Mutating a nanobody against a Sphingomonas PqqD family protein

The target was a PqqD family protein from Sphingomonas, with this sequence: MPPTLSDRIVWQDVEGELVLFDLRDEKYHGLNPIASEIWRSIARGEDVDAIVDTLAACHDAPRATVAADVRAFVTQALADGLLEPDDQSR

The starting nanobody, numbered sequentially rather than by an antibody scheme, was: QVQLQESGGGLVQAGGSLRLSCVASGRISSDDLMVWFRQAPGKERKFVAAIYGEVLRYAESVKGRFTISRDNAKNTVHLQMNSLKPEDTAVYYCHSVDLRARAEYWGKGTQVTVSS

This is the structural model for those sequences.
């Protein structure tokens, strides 16, 4: 059950890194390169396993480490309101 | 270095329509984020609609009634406001955000007053 991007967030790719603007709070968020890739994958509608697989392959990194990083990003982004939980919460 | 000027505000009866325009003096990219905000008397400024490339965003309170669009040839952003309600009464501000430079510009605002 992948999270979705909050409607209040817009973003632009700035040389491989995303800069997000929160339309509600009028605040910027800069994403580091890894966080930017996670964000792009979520924007494409990919589930967590697909995001982890893509990142592990692209960065030649242990899948378990990548899974932990993806989970940490999603948890923080939900807390910050950048992501919304899946409305299929049942 | 970018100046924004809104126009098209005025007094309108509930159920009516207005079209706001925001003209930029200076170069803006079609990739720049352009936003309409509004501020009712005594209230916080609130997001109304945004356009960024082909991406459109709307506040829930205006979905289906307002349409944002951009005319890049004229360096202009429009807000078509239909089915206006008294709660839409506010000063409407045009806002430009260059995410690359983290630079932002505000217009002076245009008053929209919707009478019941």
């Amino acid at each position: 059950m992948p999270p979705t991007l909050s409607d209040r967030i817009v973003w632009q790719d700035v040389e491989g890194e995303l800069v997000l603007f929160d339309l509600r709070d009028e605040k910027y968020h800069g994403l580091n390169p890894i966080a930017s890739e996670i964000w792009r994958s979520i924007a494409r509608g990919e589930d967590v396993d697909a995001i982890v697989d893509t990142l592990a392959a692209c960065h030649d990194a242990p899948r378990a480490t990548v899974a932990a990083d993806v989970r940490a990003f999603v948890t923080q982004a939900l807390a910050d309101g950048l992501l919304e939980p899946d409305d299929q919460s049942r | 270095q970018v100046q924004l000027q809104e126009s098209g505000g005025g007094l309108v009866q509930a159920g009516g329509s207005l079209r706001l325009s925001c003209v930029a003096s200076g170069r803006i990219s079609s990739d720049d984020l352009m936003v309409w905000f509004r501020q009712a008397p005594g209230k916080e400024r609130k997001f109304v609609a945004a356009i960024y490339g082909e991406v459109l965003r709307y506040a829930e309170s205006v979905k289906g009634r307002f349409t944002i669009s951009r005319d890049n040839a004229k360096n202009t952003v429009h807000l078509q406001m239909n089915s206006l309600k008294p709660e839409d009464t506010a000063v409407y501000y045009c806002h430009s955000v260059d995410l690359r430079a983290r630079a932002e510009y505000w217009g002076k605002g245009t008053q929209v007053t919707v009478s019941s």

Nothing here was measured at the bench: every structure and every effect on binding came from computational prediction.

Candidate 1. We began with A101S, in the nanobody's CDR3. The starting sequence had no reliable docked position, so no contacts could be assigned to Ala101. With that sequence as the baseline, A101S raised predicted affinity for the target, and it became the parent sequence. Ser101 made no consistent contact with the target. Its hydroxyl may have influenced the shape of the loop, but the contacts offered no explanation.

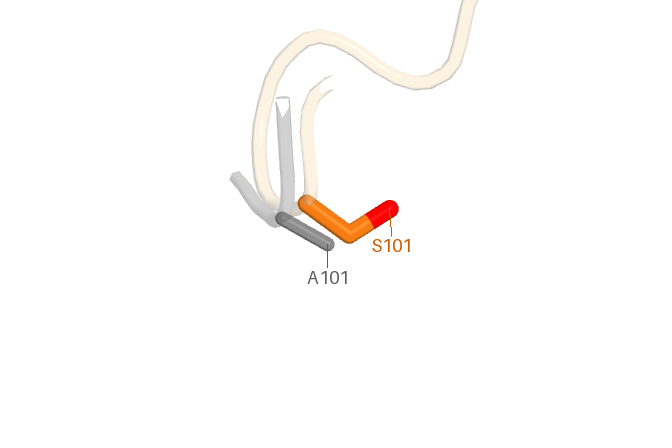
A101S, with no target residue near enough to draw; close-ups show the old side chain in gray, the new one in orange and target residues in blue. These views use one predicted model apiece and draw its polar contacts as dashes; the description keeps to bonds found in a majority of the models.

Candidate 2. Next came V97I/D98N, also in CDR3. Val97 had rested against the target's Tyr28, while Asp98 had no regular partner. In this variant, predicted recognition of the target was improved over the parent sequence, and both mutations were carried forward. Ile97 reached the target's Phe21 as well as Tyr28, and Asn98 stayed uninvolved. Binder Tyr52 lost its contact with target Trp11, and binder Arg100 its contact with target Gln12. Isoleucine's extra carbon plausibly covered the aromatic rings better, though removing the charge at 98 could also have helped.

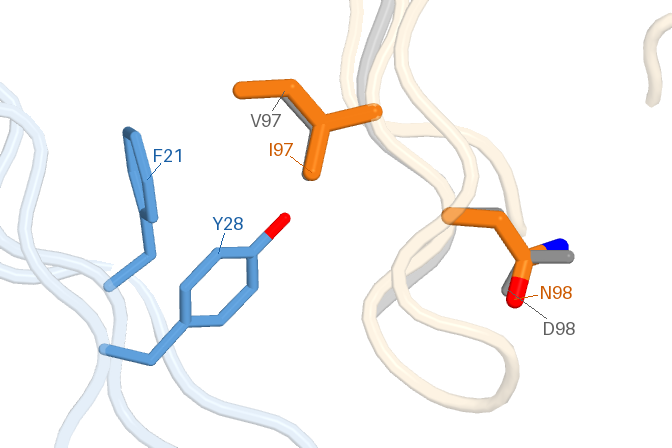
V97I/D98N, with target Phe21 and Tyr28.

Candidate 3. I97V/R102K shortened two CDR3 side chains. Ile97 had touched the target's Phe21 and Tyr28, and Arg102 had lain against that same tyrosine. As far as predicted binding went, the pair was detrimental, and the parent sequence stood. Val97 and Lys102 kept the same partners, so no missing contact explained the decline. The smaller side chains may have fitted less snugly, but their effects could not be separated.

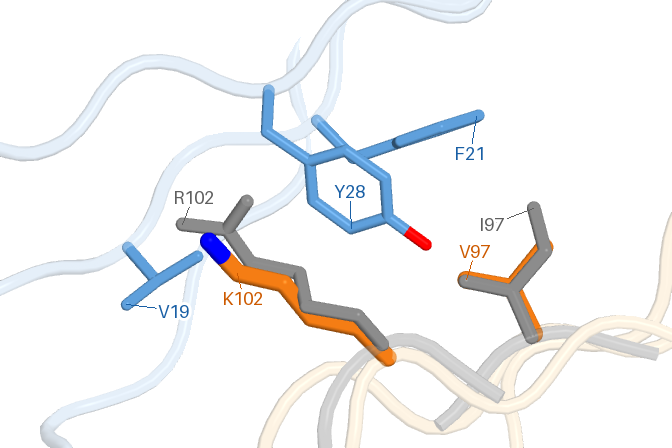
I97V/R102K, with target Val19, Phe21 and Tyr28.

Candidate 4. I97V/L99R again replaced the isoleucine on the target's Phe21 and Tyr28, this time along with CDR3 Leu99, which nestled among target Trp11, Gln12, Phe21 and Tyr28. Against the parent sequence, these mutations sharply lowered predicted affinity and were dropped. The model no longer settled on a docked position. Valine at 97 had allowed docking before, so suspicion fell on Arg99, which would put a charge into a largely aromatic patch.

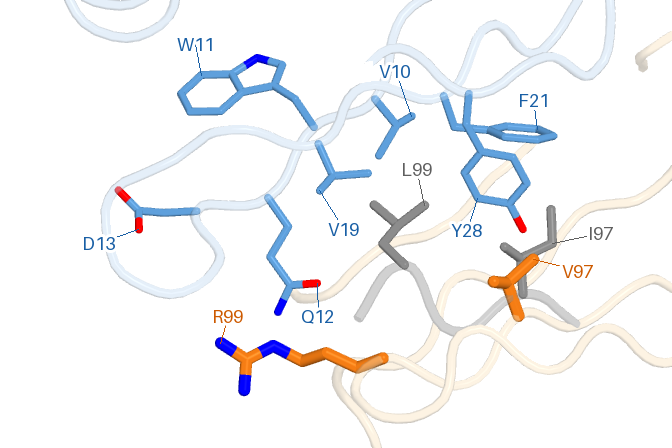
I97V/L99R laid onto the parent sequence's pose, with target residues including Trp11, Gln12, Phe21 and Tyr28.

Candidate 5. L33W/L99A enlarged one leucine and trimmed another. Leu33, in CDR1, had touched the target's Val10 and Phe21, and Leu99 its Trp11, Gln12, Phe21 and Tyr28. Modelled recognition of this target was far poorer than with the parent sequence, which we kept. Trp33 spread over target Val10, Trp11, Gln12, Val19, Phe21 and Tyr28, while Ala99 reached only Gln12. Tryptophan thus took over the old partners of Leu99, yet apparently could not substitute for its fit, or brought strain of its own.

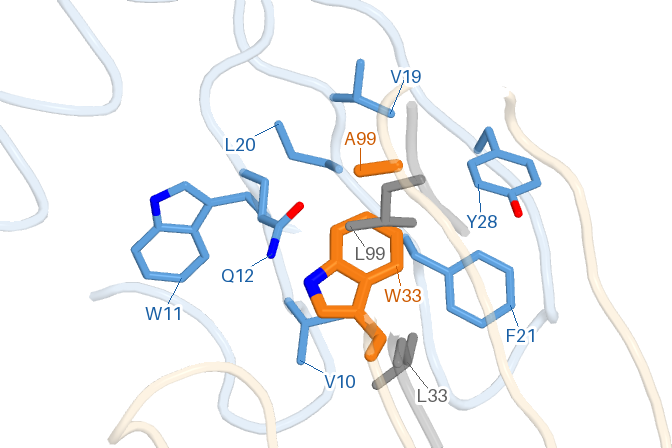
L33W/L99A, with target residues including Val10, Trp11, Gln12, Phe21 and Tyr28.

Candidate 6. With Y52T we moved to CDR2, where Tyr52 had leaned on the target's Val10 and Gln12 and hydrogen-bonded to the latter. For predicted binding, the mutation was roughly neutral and was not adopted. Thr52 retained the Val10 contact and the hydrogen bond. The backbone of binder Asp31 gained a hydrogen bond to target Gln12, and binder Leu99 reached target Val19. The aromatic ring therefore seemed dispensable.

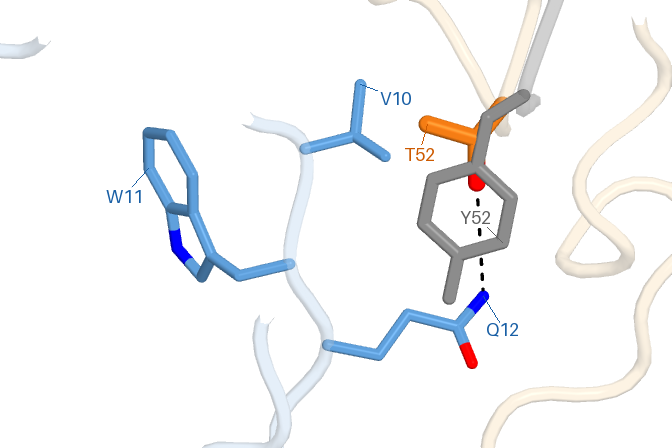
Y52T, with target Val10, Trp11 and Gln12.

Candidate 7. R102Y replaced the CDR3 arginine lying against the target's Tyr28. Predicted affinity stayed at about the baseline of the parent sequence, which remained unchanged. Tyr102 touched target Val19 as well as Tyr28, to no evident advantage. This suggested that the position needed no positive charge, and that a ring could cover Tyr28 about as well as arginine did.

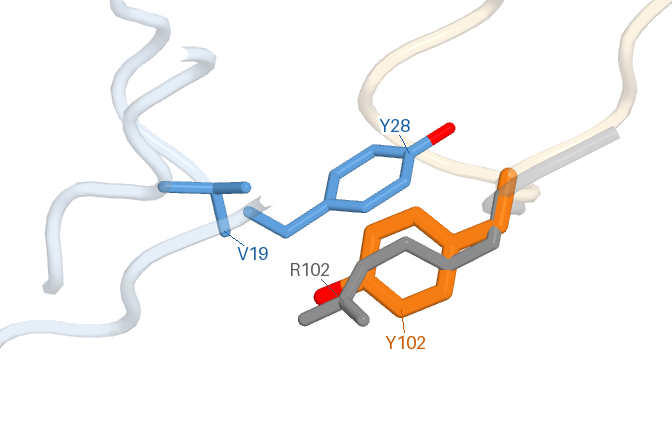
R102Y, with target Val19 and Tyr28.

Candidate 8. Y52L returned to the CDR2 tyrosine that touched the target's Val10 and hydrogen-bonded to its Gln12. In the Y52L variant, computed recognition was improved, and this became the parent sequence. Leu52 simply packed against target Gln12, giving up the hydrogen bond and the Val10 contact. The backbone of binder Asp31 again bonded to Gln12, but it had done so with threonine too, so that alone could not explain the gain. A medium-sized, branched hydrocarbon perhaps fitted best against the glutamine.

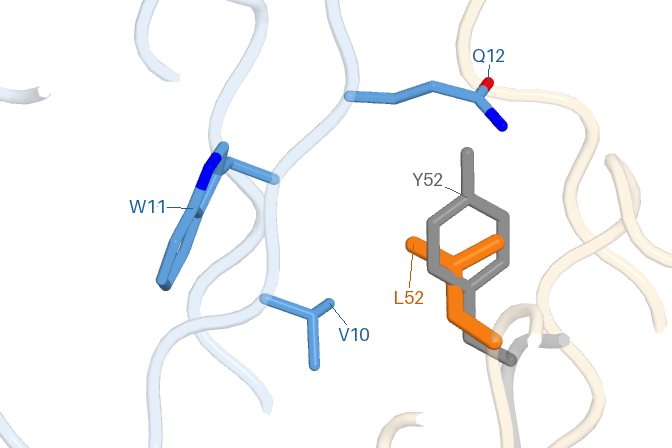
Y52L, with target Val10, Trp11 and Gln12.

Candidate 9. V35P/I97Y altered CDR1 Val35, which touched the target's Leu23, and CDR3 Ile97, which sat on its Phe21 and Tyr28. For predicted binding, the combination was strongly detrimental and was set aside. Pro35 still touched target Leu23, now joined by binder Leu33. Tyr97 kept Phe21 and hydrogen-bonded to target Glu26, but left Tyr28. Binder Arg45 lost its salt bridge to Glu26, and binder Glu104 stopped packing on Tyr28. The tyrosine may have displaced these neighbors, or proline, which lacks a backbone NH, may have disturbed its strand.

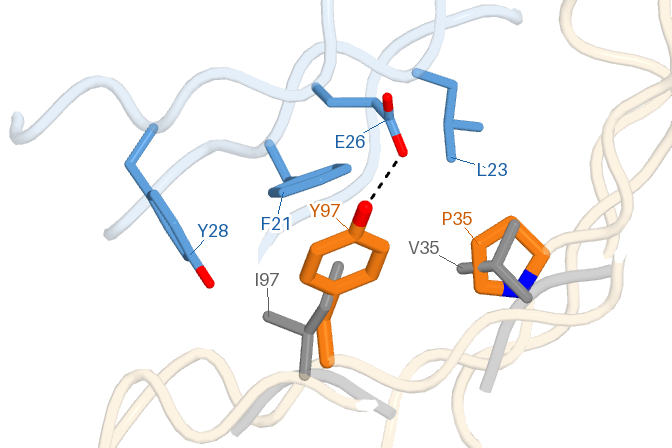
V35P/I97Y, with target Phe21, Leu23, Glu26 and Tyr28.

Candidate 10. D31H/L99N changed CDR1 Asp31, whose backbone bonded to the target's Gln12, and Leu99, now surrounded by target Trp11, Gln12, Val19, Phe21 and Tyr28. Relative to the parent sequence, predicted affinity fell steeply, and neither mutation was kept. No dependable bound arrangement emerged. Histidine could in principle preserve a backbone bond, so the likelier cause was asparagine's polar amide on a hydrophobic surface, although neither was tested alone.

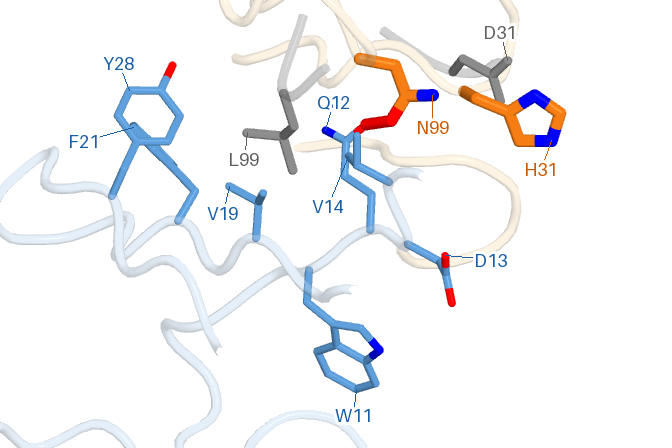
D31H/L99N, with target residues including Trp11, Gln12, Val19, Phe21 and Tyr28.

Candidate 11. A50I enlarged a CDR2 alanine that touched the target's Leu23. Predicted recognition in this variant was much poorer than in the parent sequence, which was retained. Again, the model could not place the nanobody with confidence. Here a single mutation was responsible, and the simplest reading was that the space beside Leu23 had room for a methyl group but not for a larger, branched chain.

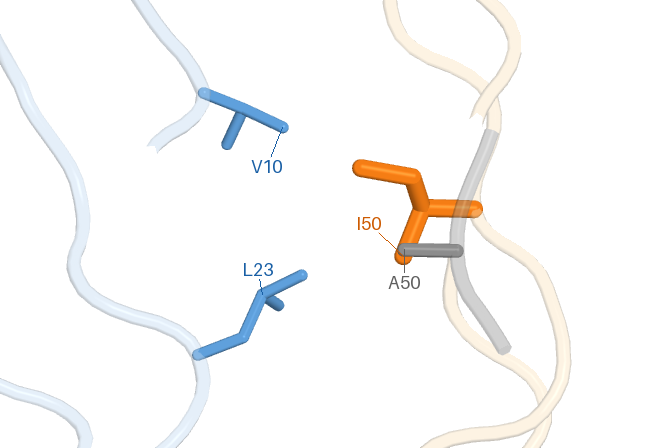
A50I, with target Val10 and Leu23.

Candidate 12. R57K exchanged one positive residue for another in CDR2. Arg57 had hydrogen-bonded to the backbone of the target's Asp7 and Ile9 and rested against its Asp7 and Leu23. In terms of predicted binding, R57K was about neutral and was not carried forward. Lys57 lost the backbone bonds but formed a salt bridge with target Asp7 and touched Val10 and Leu23, while binder Glu104 no longer packed on target Tyr28. One kind of polar attachment apparently compensated for another.

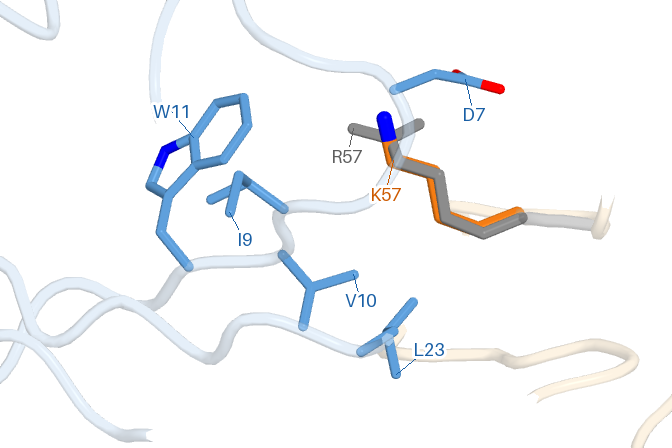
R57K, with target Asp7, Ile9, Val10, Trp11 and Leu23.

Candidate 13. A50L/L52M changed two CDR2 residues: Ala50, beside the target's Leu23, and Leu52, against its Gln12. Compared with the parent sequence, the pair greatly lowered predicted affinity and was discarded. Leu50 touched target Val10 and Leu23, and Met52 stayed on Gln12, but binder Arg57 lost its contact with Leu23. Together with A50I, this pointed to crowding at position 50, though methionine could have contributed.

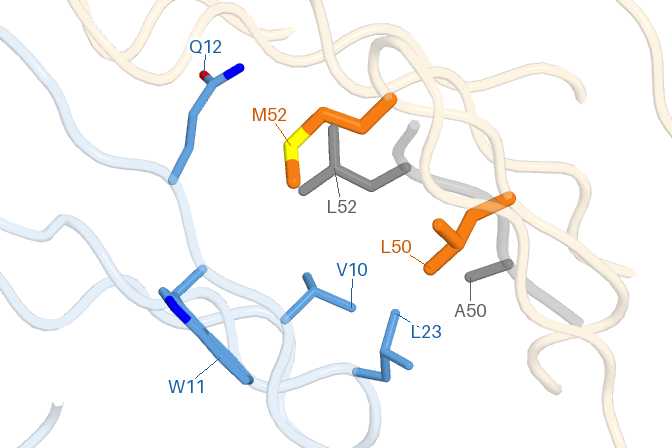
A50L/L52M, with target Val10, Trp11, Gln12 and Leu23.

Candidate 14. R57Q/R100I removed two positive charges. Arg57 had engaged the target's Asp7, Ile9 and Leu23, and Arg100, in CDR3, had touched its Val14. The variant's modelled recognition of the target was poorer, so the parent sequence stayed. Both new residues preserved the old contacts, including the backbone hydrogen bonds from position 57. Binder Glu104 stopped packing on target Tyr28, but that had also happened with the neutral R57K. Weaker attraction to this acidic target was a plausible cause, without our knowing which charge mattered.

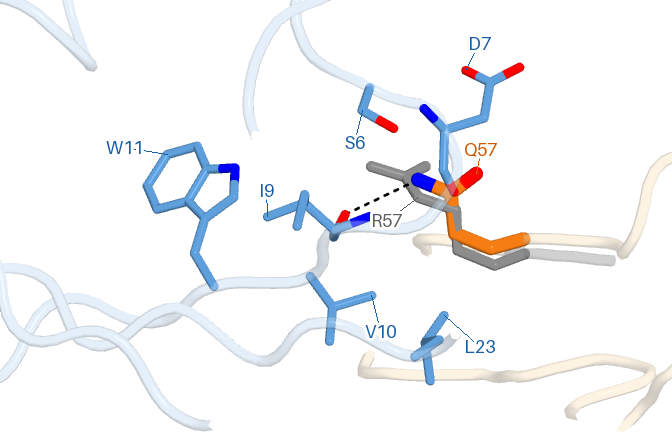
R57Q, with target residues including Asp7, Ile9 and Leu23.

Candidate 15. V55T/R102L combined a mutation at CDR2 Val55, which had no lasting target contact, with one at Arg102, on the target's Tyr28. As far as predicted binding went, the pair was essentially neutral and was not adopted. Thr55 likewise found no partner, Leu102 kept Tyr28, and binder Leu99 lost target Phe21. As with R102Y, position 102 appeared to tolerate an uncharged side chain.

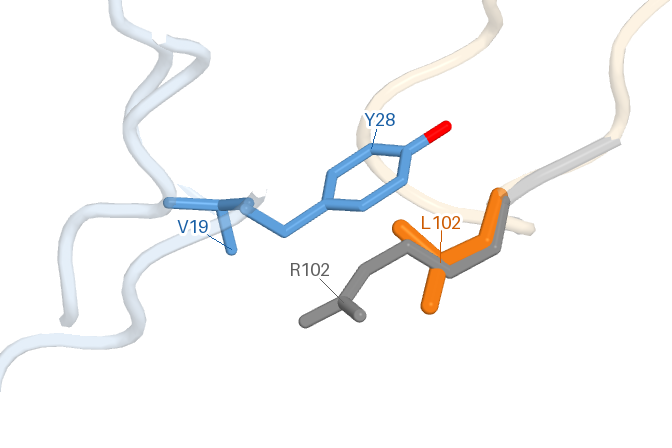
R102L, with target Val19 and Tyr28.

Candidate 16. L99Y put an aromatic ring in place of the leucine among the target's Trp11, Gln12, Val19, Phe21 and Tyr28. With the parent sequence as the baseline, it lowered predicted affinity by a wide margin and was not kept. Tyr99 hydrogen-bonded to the backbone of target Val10 and still touched Trp11, Gln12 and Val19, but lost Phe21 and Tyr28. Binder Glu104 also stopped packing on Tyr28. The long, flat ring probably could not sit where leucine had, and a new hydrogen bond did not make up for it.

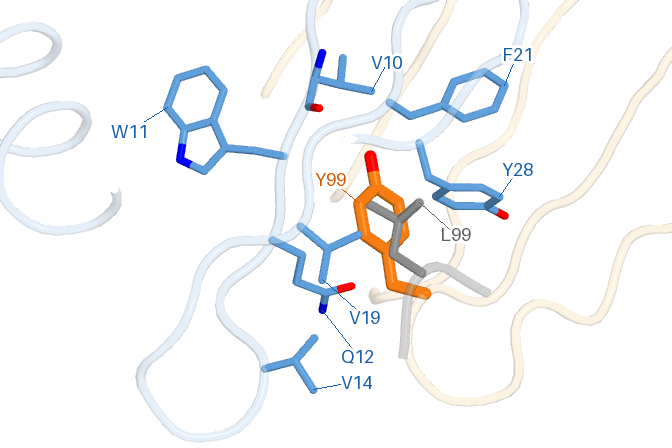
L99Y, with target residues including Val10, Trp11, Val19, Phe21 and Tyr28.

Candidate 17. I97W enlarged the CDR3 residue on the target's Phe21 and Tyr28. Computed recognition was far poorer than in the parent sequence, so isoleucine stayed. Trp97 touched both rings, but its neighbors shifted: binder Leu99 lost target Phe21, binder Glu104 lost its hydrogen bond to target Tyr28, and binder Asp31 bonded to target Gln12 through its side chain instead of its backbone. The indole seemed too bulky for the surrounding interface.

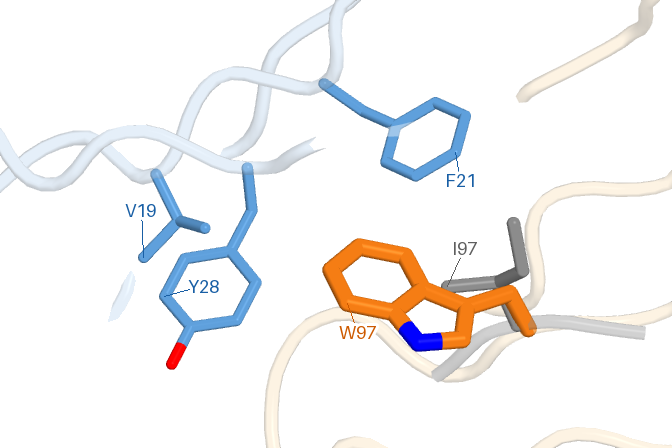
I97W, with target Val19, Phe21 and Tyr28.

Candidate 18. L33V shortened the CDR1 leucine touching the target's Val10 and Phe21. For predicted binding, it was close to neutral, and the parent sequence was retained. Val33 kept Val10 but no longer reached Phe21. That contact was perhaps expendable because binder Ile97 and Leu99 also covered the ring.

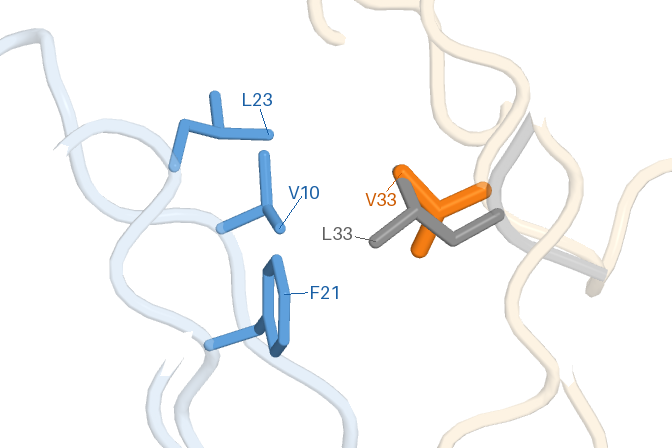
L33V, with target Val10, Phe21 and Leu23.

The best design overall was candidate 8, carrying Y52L/V97I/D98N/A101S. Its predicted binding was far better than that of the starting nanobody, although its modelled interface was only moderately confident. Its sequence was: QVQLQESGGGLVQAGGSLRLSCVASGRISSDDLMVWFRQAPGKERKFVAAILGEVLRYAESVKGRFTISRDNAKNTVHLQMNSLKPEDTAVYYCHSINLRSRAEYWGKGTQVTVSS

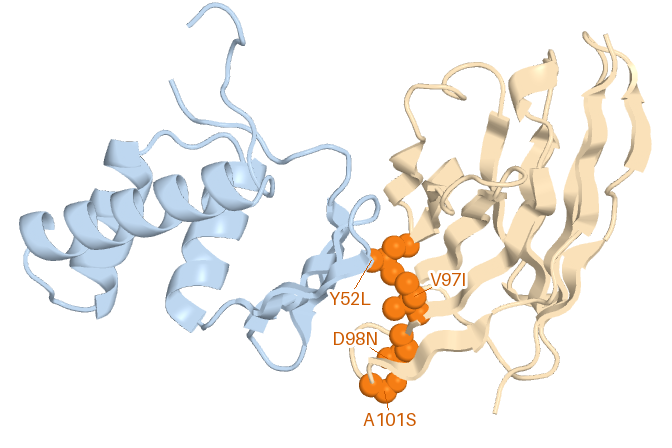
The final complex, with the target in pale blue, the binder in pale orange and the side chains that differ from the start as orange spheres.

So what did this target want? The predictions favored medium-sized, branched hydrocarbons on its exposed strands. Binder Leu99 lay among target Trp11, Gln12, Val19, Phe21 and Tyr28, with Ile97 beside it on Phe21 and Tyr28, and every candidate that replaced either fared worse. Leucine was also preferred to tyrosine or threonine at 52, against target Gln12, which hydrogen-bonded to the backbone of binder Asp31. Around target Leu23, the models favored a small alanine at 50, accompanied by binder Val35 and Phe47.

Polar contacts completed the predicted interface. Arginine or lysine served at 57, near target Asp7, which also formed a salt bridge with framework Lys63. Framework Phe37 and Arg45 met target Glu26, while CDR3 Arg100 touched target Val14 and Glu104 bonded to target Tyr28. Ser101 helped without a steady contact. There was some freedom at 33, which took leucine or valine, and at 102, which took arginine, tyrosine or leucine.

The predictions argued against added bulk at 50, large rings at 97 or 99, tiny, polar or charged residues at 99, and removing the charges at 57 and 100 together. They favored a close fit over simply touching more of the target.